# Designing a nanobody against a phasin family protein

The target is a phasin family protein from Nitrosopumilus sp.

Target sequence: MSKTSDKPNNLFTECKERTEEFFSEIEKSTPIYHQTATDIQQNFLESWKNVIFSSITLQQEFAAKAGLNVNTSKETRESIRNITRQAVDAYQSQNKFTVDSNNTTNNMFEAFNENTKTFASLSKNILELMSSAMKKT

Starting nanobody, numbered sequentially along the chain: QVQLQESGGGLVQPGGSLRLSCAASGSSLIFLNMGWYRQAPGKQRELVAAIFLDGRTVYADSVKGRFTISRDNAKNTVYLQMNSLKPEDTAVYYCTAFSLLDAEYYWGQGTQVTVSS

Predicted structure:
Amino acid sequence: MSKTSDKPNNLFTECKERTEEFFSEIEKSTPIYHQTATDIQQNFLESWKNVIFSSITLQQEFAAKAGLNVNTSKETRESIRNITRQAVDAYQSQNKFTVDSNNTTNNMFEAFNENTKTFASLSKNILELMSSAMKKT
Amino acid sequence: QVQLQESGGGLVQPGGSLRLSCAASGSSLIFLNMGWYRQAPGKQRELVAAIFLDGRTVYADSVKGRFTISRDNAKNTVYLQMNSLKPEDTAVYYCTAFSLLDAEYYWGQGTQVTVSS
């Protein structure tokens, strides 16, 4: 089956699209907790999405002021996809349990903090990859 | 690097109150998920209360209605108001912070709370 999903594009556009795919994918696989935990989790995901998008936008603005217009190589696009896939896998592993009990308060605090590690790693890896790609230009 | 300094522990009679404080340095509270754990002799450490960086709070069932966690971002300090204390609340109370900036846990040294007649 032929696909059109692997075409060259702007580095920052590629990073934003993969970030959107990450949050869409984990939203589909996020286990249902108690109602309060679900509300906190959804707000937490949206906040992290905004943090990562703002980081990418800031880097895009820096590149524009430096006169850089960075198109991605196939190697760079595959690297971004691998980072995203690894982050999805980490999130799913951390959130594999299904909980319907009053003992979830401790698990919720710890899960949110562990999810933060996954989101922070994703943000850091995307930043490092953008930085490396800009230096090759 | 976050440093946490706890205060406010001590000896109190059943039915009494204490307020624990945890002053953070090295990071603003707006980047921290903060919590209080306690560990009684012979028992596992358990989360008592947590306050997330957006101000939302969660509590262990055993303390709901008696304990209140709060934060003062201007003083960079988190509080645990403990009311209607019971002997079962006797434990070492630890302040913890998880920093969203470096994705690491930080812990205070603990403060003893003893509830006895």
């Amino acid at each position: 089956m032929s696909k059109t999903s692997d075409k060259p594009n702007n580095l920052f556009t590629e990073c934003k699209e993969r970030t959107e795919e990450f949050f869409s994918e984990i939203e589909k696989s996020t286990p249902i907790y108690h109602q309060t935990a679900t509300d906190i989790q959804q707000n937490f995901l949206e906040s992290w999405k905004n943090v990562i998008f703002s980081s990418i936008t800031l880097q895009q603005e820096f590149a524009a002021k430096a006169g850089l217009n960075v198109n991605t190589s196939k190697e760079t696009r595959e690297s971004i996809r691998n980072i995203t896939r690894q982050a999805v896998d980490a999130y799913q592993s951390q959130n594999k349990f299904t909980v319907d009990s009053n003992n979830t308060t401790n698990n919720m605090f710890e899960a949110f903090n562990e999810n933060t590690k996954t989101f922070a790693s994703l943000s850091k890896n995307i930043l490092e990859l953008m930085s490396s790609a800009m230096k090759k230009t | 690097q976050v440093q946490l300094q706890e205060s406010g522990g001590g000896l109190v009679q059943p039915g009494g109150s204490l307020r624990l404080s945890c002053a953070a340095s090295g990071s603003s509270l707006i980047f921290l998920n903060m919590g209080w754990y306690r560990q009684a002799p012979g028992k596992q450490r358990e989360l008592v209360a947590a306050i997330f960086l957006d101000g939302r709070t969660v509590y262990a069932d055993s303390v709901k209605g008696r304990f209140t966690i709060s934060r003062d971002n201007a003083k960079n300090t988190v509080y645990l108001q403990m009311n209607s204390l019971k002997p079962e609340d006797t434990a070492v109370y630890y302040c913890t912070a998880f920093s969203l900036l470096d994705a690491e846990y930080y812990w205070g040294q603990g403060t003893q709370v003893t509830v006895s007649s």

All structures and binding effects described here are computed predictions, and none has been measured.

## The binding loops around target Phe109 and Asn113

Round 1 tests Leu32→Pro in the binder's CDR1. Where this mutation is made, predicted affinity slips. Leu32 has no stable contact with the target, yet the proline variant cannot be docked with confidence. Lost contacts do not explain this, though proline may restrict the shape of the loop. The starting design remains the incumbent, the best design so far.

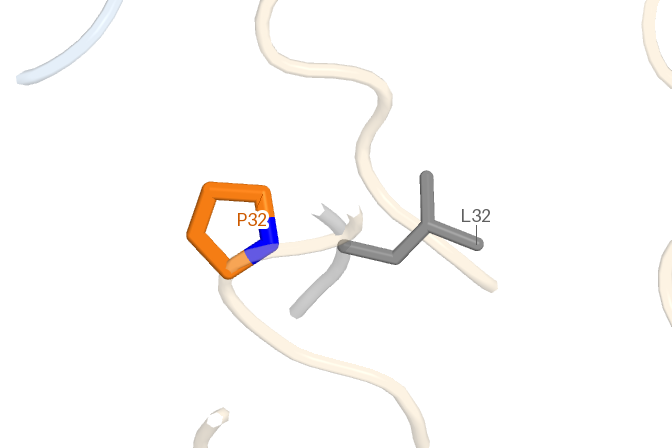
Leu32→Pro laid onto the earlier pose, with old side chains gray, new ones orange and target residues blue, though none is near enough to appear here. The close-ups each come from a single predicted structure, whose polar contacts are dashed; the description keeps to bonds found in a majority of the models.

Round 2 combines Leu32→Pro + Asn33→Tyr + Tyr59→Trp. This variant is predicted to bind more weakly than the incumbent. Binder Asn33 hydrogen-bonds to target Asn113, and the backbone of Tyr59, in CDR2, hydrogen-bonds to target Thr105. The variant has no reliable pose, so we cannot tell which mutation is responsible, and it is set aside.

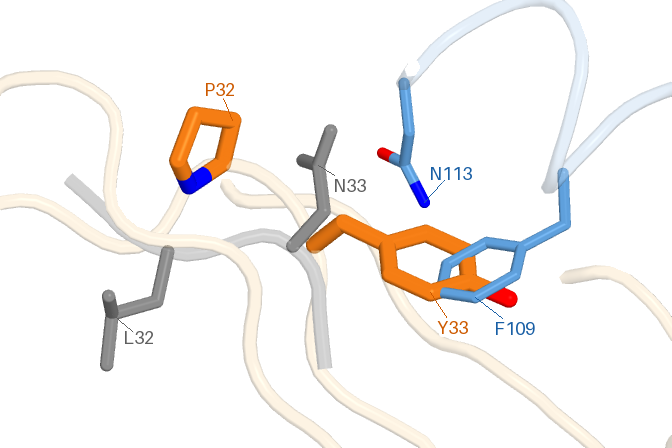
Asn33→Tyr and Leu32→Pro laid onto the earlier pose, beside target Phe109 and Asn113.

Round 3 moves to CDR3 with Tyr105→Asp. Under this mutation, predicted affinity goes down. The tyrosine both lies against target Asn113 and hydrogen-bonds to it, whereas the aspartate variant finds no dependable placement. A negative charge may be unwelcome so near target Glu110 and Glu114. Tyr105 stays.

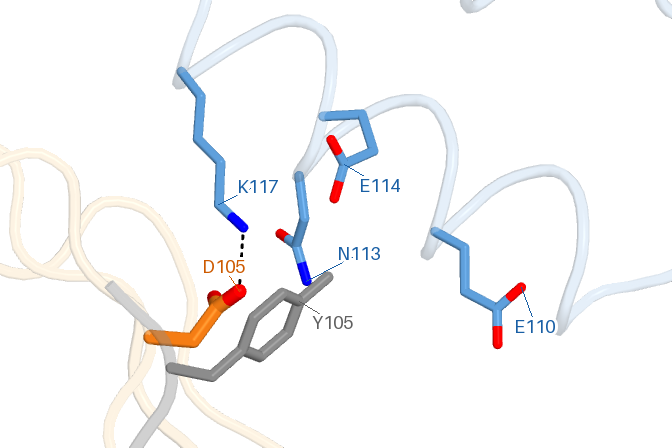
Tyr105→Asp with target Glu110, Asn113, Glu114 and Lys117.

Round 4 makes Phe52→Ala in CDR2. Incorporating it is expected to reduce affinity. Binder Phe52 rests against target Phe109 and Phe112, forming an aromatic cluster. With alanine the pose becomes uncertain, plausibly because a methyl group cannot fill the space of a ring. Phe52 is retained.

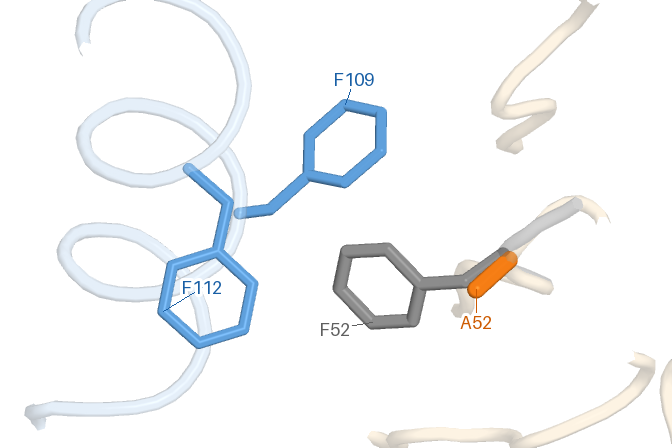
Phe52→Ala laid onto the earlier pose, next to target Phe109 and Phe112.

Round 5 is Val58→Pro, also in CDR2. Modelled against the target, it shows a loss in affinity. The valine sits against target Thr105 and Met108, and the proline variant yields no trustworthy complex. Proline lacks a backbone NH and may distort this stretch of the binder. The incumbent stands.

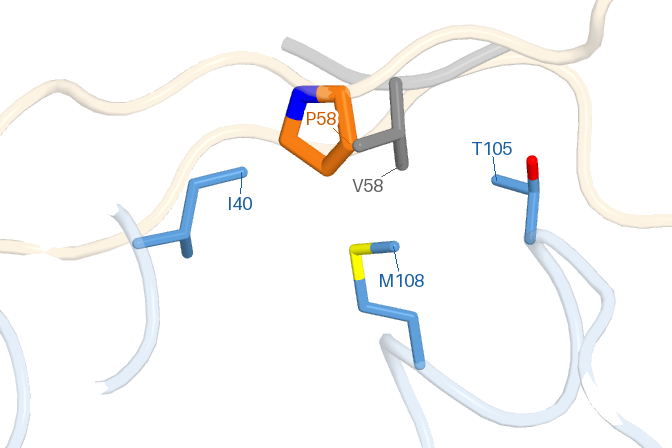
Val58→Pro with target Ile40, Thr105 and Met108.

Round 6 joins Phe52→Leu + Tyr59→Gln + Tyr105→Leu. In their presence, predicted binding appears diminished. The original residues engage target Phe109 and Phe112, Thr105, and Asn113 respectively, and the variant cannot be placed reliably. Removing three aromatic rings may cost too much surface, but their separate effects are unknown. None of the mutations is kept.

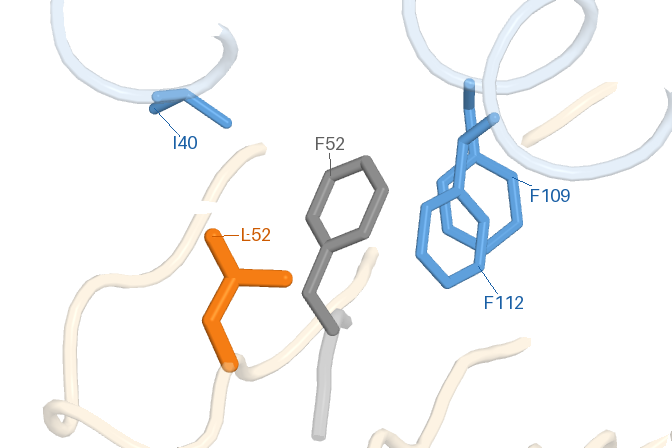
Phe52→Leu with target Ile40, Phe109 and Phe112.

## The CDR1 and CDR2 surface

Round 7 brings together Leu32→Pro + Arg56→Trp + Tyr59→Trp. Where these mutations are made, predicted affinity climbs sharply, and the variant becomes the incumbent.

The binder shifts on the target. Pro32 now nestles against target Trp48 and Val51, where leucine had no lasting contact. In CDR2, Arg56 had touched target Ile40 and hydrogen-bonded to the backbone of Asp39, while Trp56 lies against target Asn43 and Phe44. Trp59 only grazes target Thr105, without the former backbone hydrogen bond.

Unchanged residues move too. Binder Phe52 gains target Phe44, and framework Tyr37 exchanges target Phe109 for Glu110. Framework Leu47 leaves target Thr105 and gains a backbone hydrogen bond to Asn106, while binder Asn33 loses its bond to Asn113.

The gain plausibly comes from covering the target's hydrophobic Phe44, Trp48 and Val51, but no single mutation can claim it. Pro32 was unfavorable alone, so its value evidently depends on context.

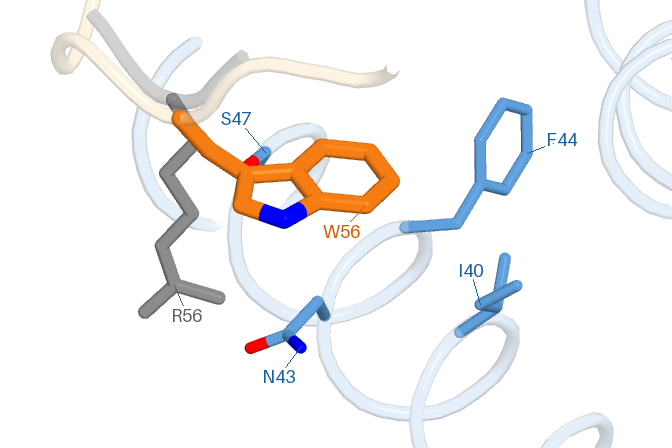
Arg56→Trp, with the old binder laid onto the new pose, beside target Ile40, Asn43, Phe44 and Ser47.

Round 8 tests Asn33→Tyr alone. This variant is expected to bind more strongly than the incumbent, and it takes over that role. In the shifted pose, Asn33 hardly reaches target Asn113. Tyrosine hydrogen-bonds to it and presses against both Asn113 and Phe109, so a longer side chain with a ring and a hydroxyl seems to suit this mixed surface. Binder Tyr105 also gives up its packing against Asn113 and gains a hydrogen bond to target Thr116. The same mutation was part of the unfavorable combination in round 2, a reminder that a group's result is no verdict on each member.

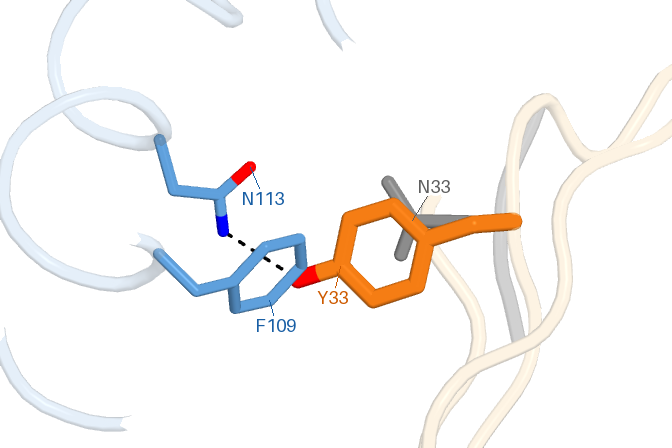
Asn33→Tyr with target Phe109 and Asn113.

Round 9 makes Phe52→Thr. Under it, predicted affinity goes down steeply. Binder Phe52 now spans target Phe44, Ser47 and Phe109, and with threonine no convincing pose emerges. As with alanine, a small side chain probably cannot bridge the target's aromatic residues. Phe52 stays.

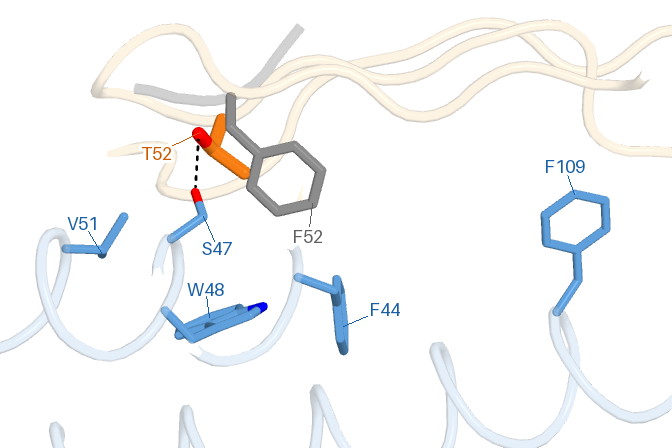
Phe52→Thr with target Phe44, Ser47, Trp48, Val51 and Phe109.

## CDR3 and the target helix around Lys117

Round 10 combines Leu101→Ile + Glu104→Leu + Tyr105→Gly. Incorporating them is expected to reduce affinity greatly. Binder Leu101 only brushes target Leu127, but Glu104 forms a salt bridge with target Lys117, and Tyr105 hydrogen-bonds to target Asn113 and Thr116. None of the replacements keeps a stable contact, and binder Tyr33 loses its hold on Phe109. The missing salt bridge or the added flexibility of glycine could contribute, but the round cannot separate them. The incumbent is unchanged.

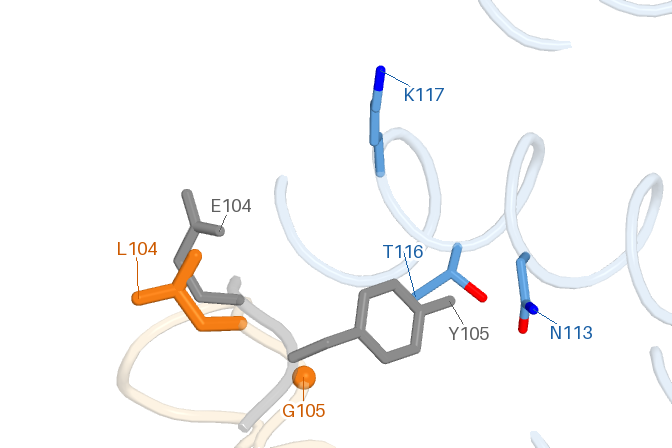
Tyr105→Gly and Glu104→Leu with target Asn113, Thr116 and Lys117.

Round 11 is Tyr105→Gln. Modelled against the target, it shows a gain in affinity and becomes the incumbent. The contacts do not explain this: both tyrosine hydrogen bonds disappear, and glutamine makes only glancing contact with target Asn113. Those bonds are apparently dispensable in this pose, so their loss alone is unlikely to account for round 10.

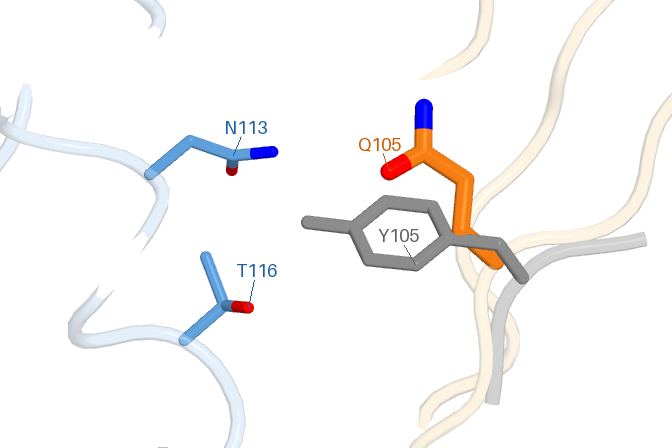
Tyr105→Gln with target Asn113 and Thr116.

Round 12 tests Phe98→Ile. In its presence, predicted binding appears greatly diminished. Binder Phe98 reaches target Trp48, Thr116 and Ala120, while isoleucine retains only Trp48. Binder Phe52 picks up Trp48, but Leu100 loses it, and Ala103 loses its backbone hydrogen bond to target Lys117. Hydrophobicity alone seems insufficient here, and the ring's reach may be what seats CDR3 across two helical segments. Phe98 is kept.

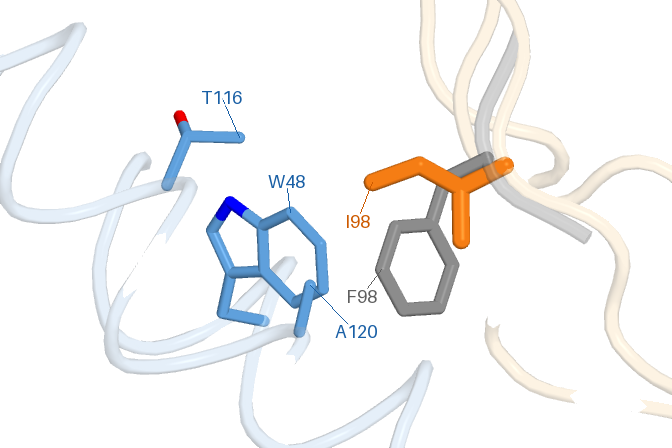
Phe98→Ile, with the old binder laid onto the new pose, beside target Trp48, Thr116 and Ala120.

## Contacts along the target helix from Ile40 to Leu58

Round 13 makes Val58→His in the binder. Where this mutation is made, predicted affinity is roughly preserved. Histidine keeps valine's contact with target Phe109 and adds Ile40, while binder Phe52 gains Trp48. More contacts need not mean tighter predicted binding, perhaps because partly burying a polar ring has its own cost. The incumbent keeps Val58.

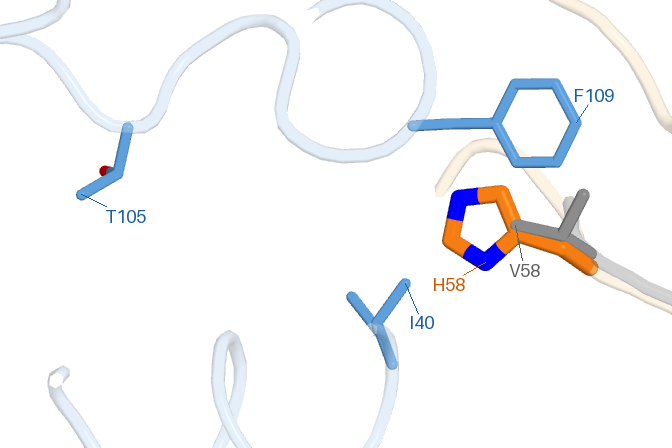
Val58→His with target Ile40, Thr105 and Phe109.

Round 14 tries Ile30→Arg in CDR1. This variant is predicted to bind more weakly than the incumbent. Isoleucine fits against target Ser55, whereas arginine merely skims target Ser55 and Leu58, and binder Leu100 loses contact with Val51. A long, charged side chain that finds no salt bridge is probably a poor substitute for compact packing. Ile30 remains.

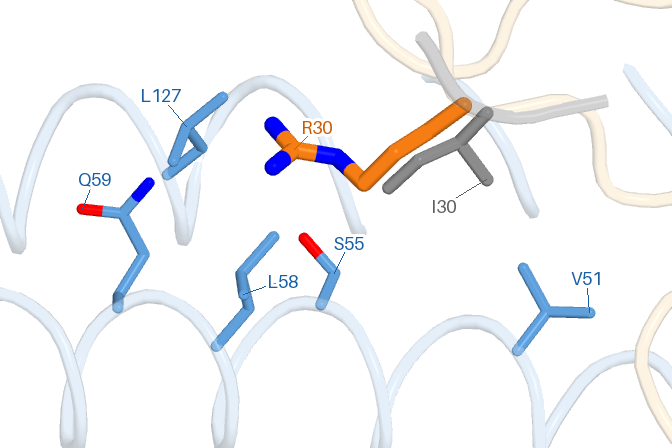
Ile30→Arg with target Val51, Ser55, Leu58, Gln59 and Leu127.

Round 15 is Trp56→Met. Under it, predicted affinity drops a long way. Tryptophan covers target Ile40, Asn43 and Phe44, and methionine keeps the last two while trading Ile40 for Ser47. Binder Phe52 gains Trp48, but the backbone bond from Ala103 to target Lys117 disappears. A flexible chain apparently cannot replace the broad, rigid indole, even when it touches similar residues. Trp56 stays.

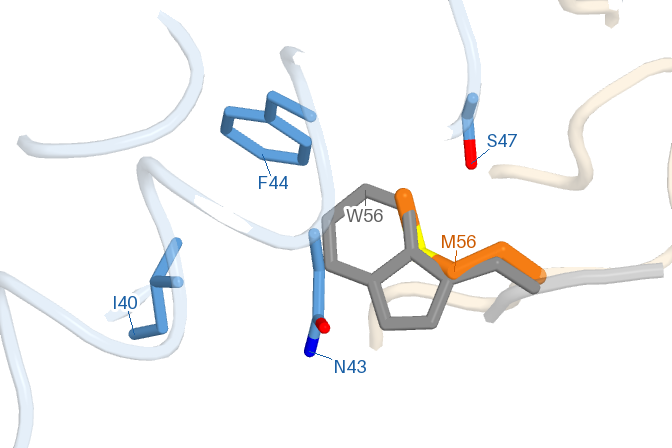
Trp56→Met with target Ile40, Asn43, Phe44 and Ser47.

Round 16 makes Leu100→Tyr in CDR3. Incorporating it is expected to reduce affinity. Leucine sits among target Trp48, Val51, Ala120 and Ser123. Tyrosine keeps Val51 and Ser123, reaches target Ile52 and Ser55, and hydrogen-bonds to both serines, but it abandons Trp48 and Ala120. Binder Ile30 also loses Ser55, and Ala103 loses its bond to Lys117. The new hydrogen bonds seem not to repay the disrupted packing, and Leu100 is retained.

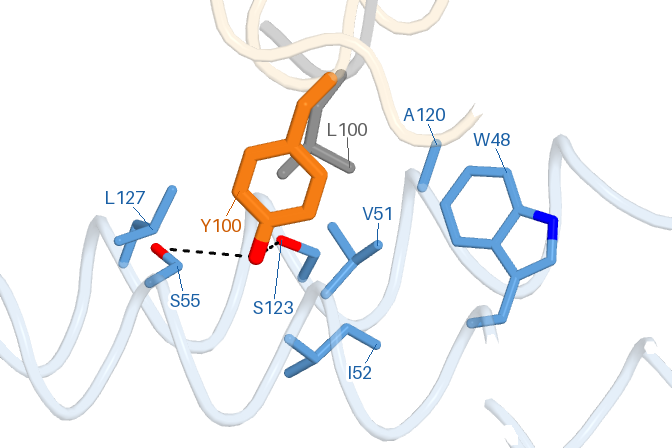
Leu100→Tyr with target Trp48, Val51, Ile52, Ser55, Ala120 and Ser123.

Round 17 combines Ala50→Lys + Leu100→Asp + Ala103→Phe. Modelled against the target, the variant shows a large loss in affinity. Binder Ala50, in CDR2, touches target Phe109, Leu100 occupies its largely nonpolar site, and Ala103 bonds to Lys117 through its backbone. The variant has no credible pose. Two charges at hydrophobic contacts are a plausible cause, as is the bulk at position 103, but none is isolated. The incumbent stands.

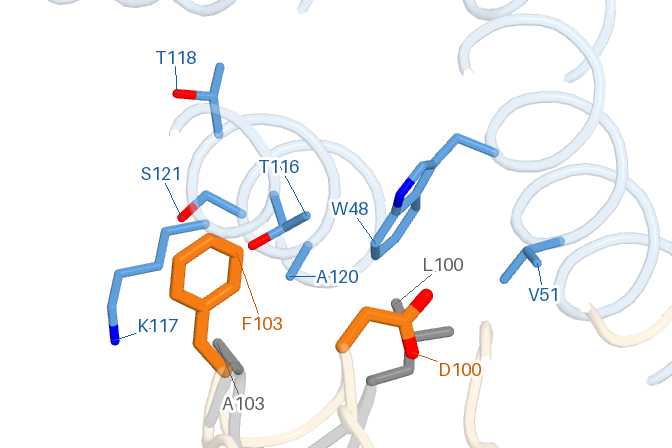
Leu100→Asp and Ala103→Phe laid onto the earlier pose, near target Trp48, Val51, Lys117 and Ala120.

## The whole interface

The best design overall is the incumbent from round 11, carrying Leu32→Pro + Asn33→Tyr + Arg56→Trp + Tyr59→Trp + Tyr105→Gln. It is predicted to bind far better than the starting design, and its interface is modelled with confidence.

Final sequence: QVQLQESGGGLVQPGGSLRLSCAASGSSLIFPYMGWYRQAPGKQRELVAAIFLDGWTVWADSVKGRFTISRDNAKNTVYLQMNSLKPEDTAVYYCTAFSLLDAEQYWGQGTQVTVSS

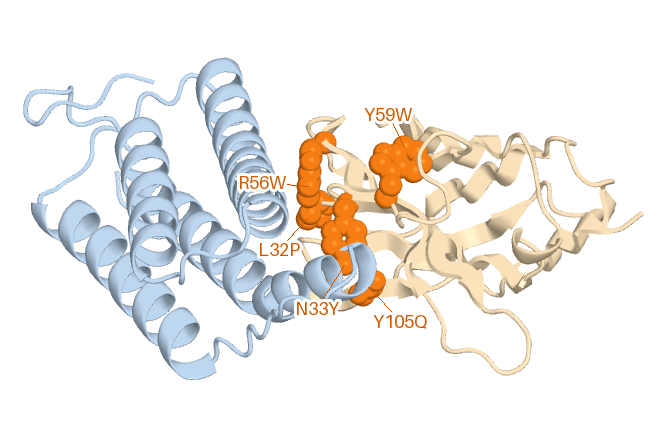
The final complex, with the target pale blue, the binder pale orange and side chains that differ from the start shown as orange spheres.

The predictions favor a binder that covers two helical stretches of the target at once, one bearing Phe44, Trp48 and Val51 and the other Phe109, Asn113 and Ala120. Aromatic side chains appear to carry this interface. Binder Trp56 covers target Ile40, Asn43 and Phe44, Phe52 bridges Phe44 and Phe109, Phe98 links Trp48 to Thr116 and Ala120, and Tyr33 combines packing with a hydrogen bond to Asn113.

Around these rings, the models favor nonpolar residues of moderate size: binder Leu100 and, in this pose, Pro32 against target Trp48 and Val51, and Ile30 against Ser55. Binder position 58 accepts valine or histidine, and position 105 does better with glutamine than tyrosine despite making little contact.

Polar contacts complete the modelled interface, although none is tested in isolation. Binder Glu104 and the Ala103 backbone hold target Lys117, and binder Asp54 bonds to target Ser47 and Asn50. From the framework, Tyr37, the Leu47 backbone and Asp61 bond to target Glu110, Asn106 and Thr105 respectively.

The predictions argue against shrinking the rings at binder positions 52, 56 and 98, placing proline at 58, introducing charges with no partner, and trading close hydrophobic packing for extra hydrogen bonds.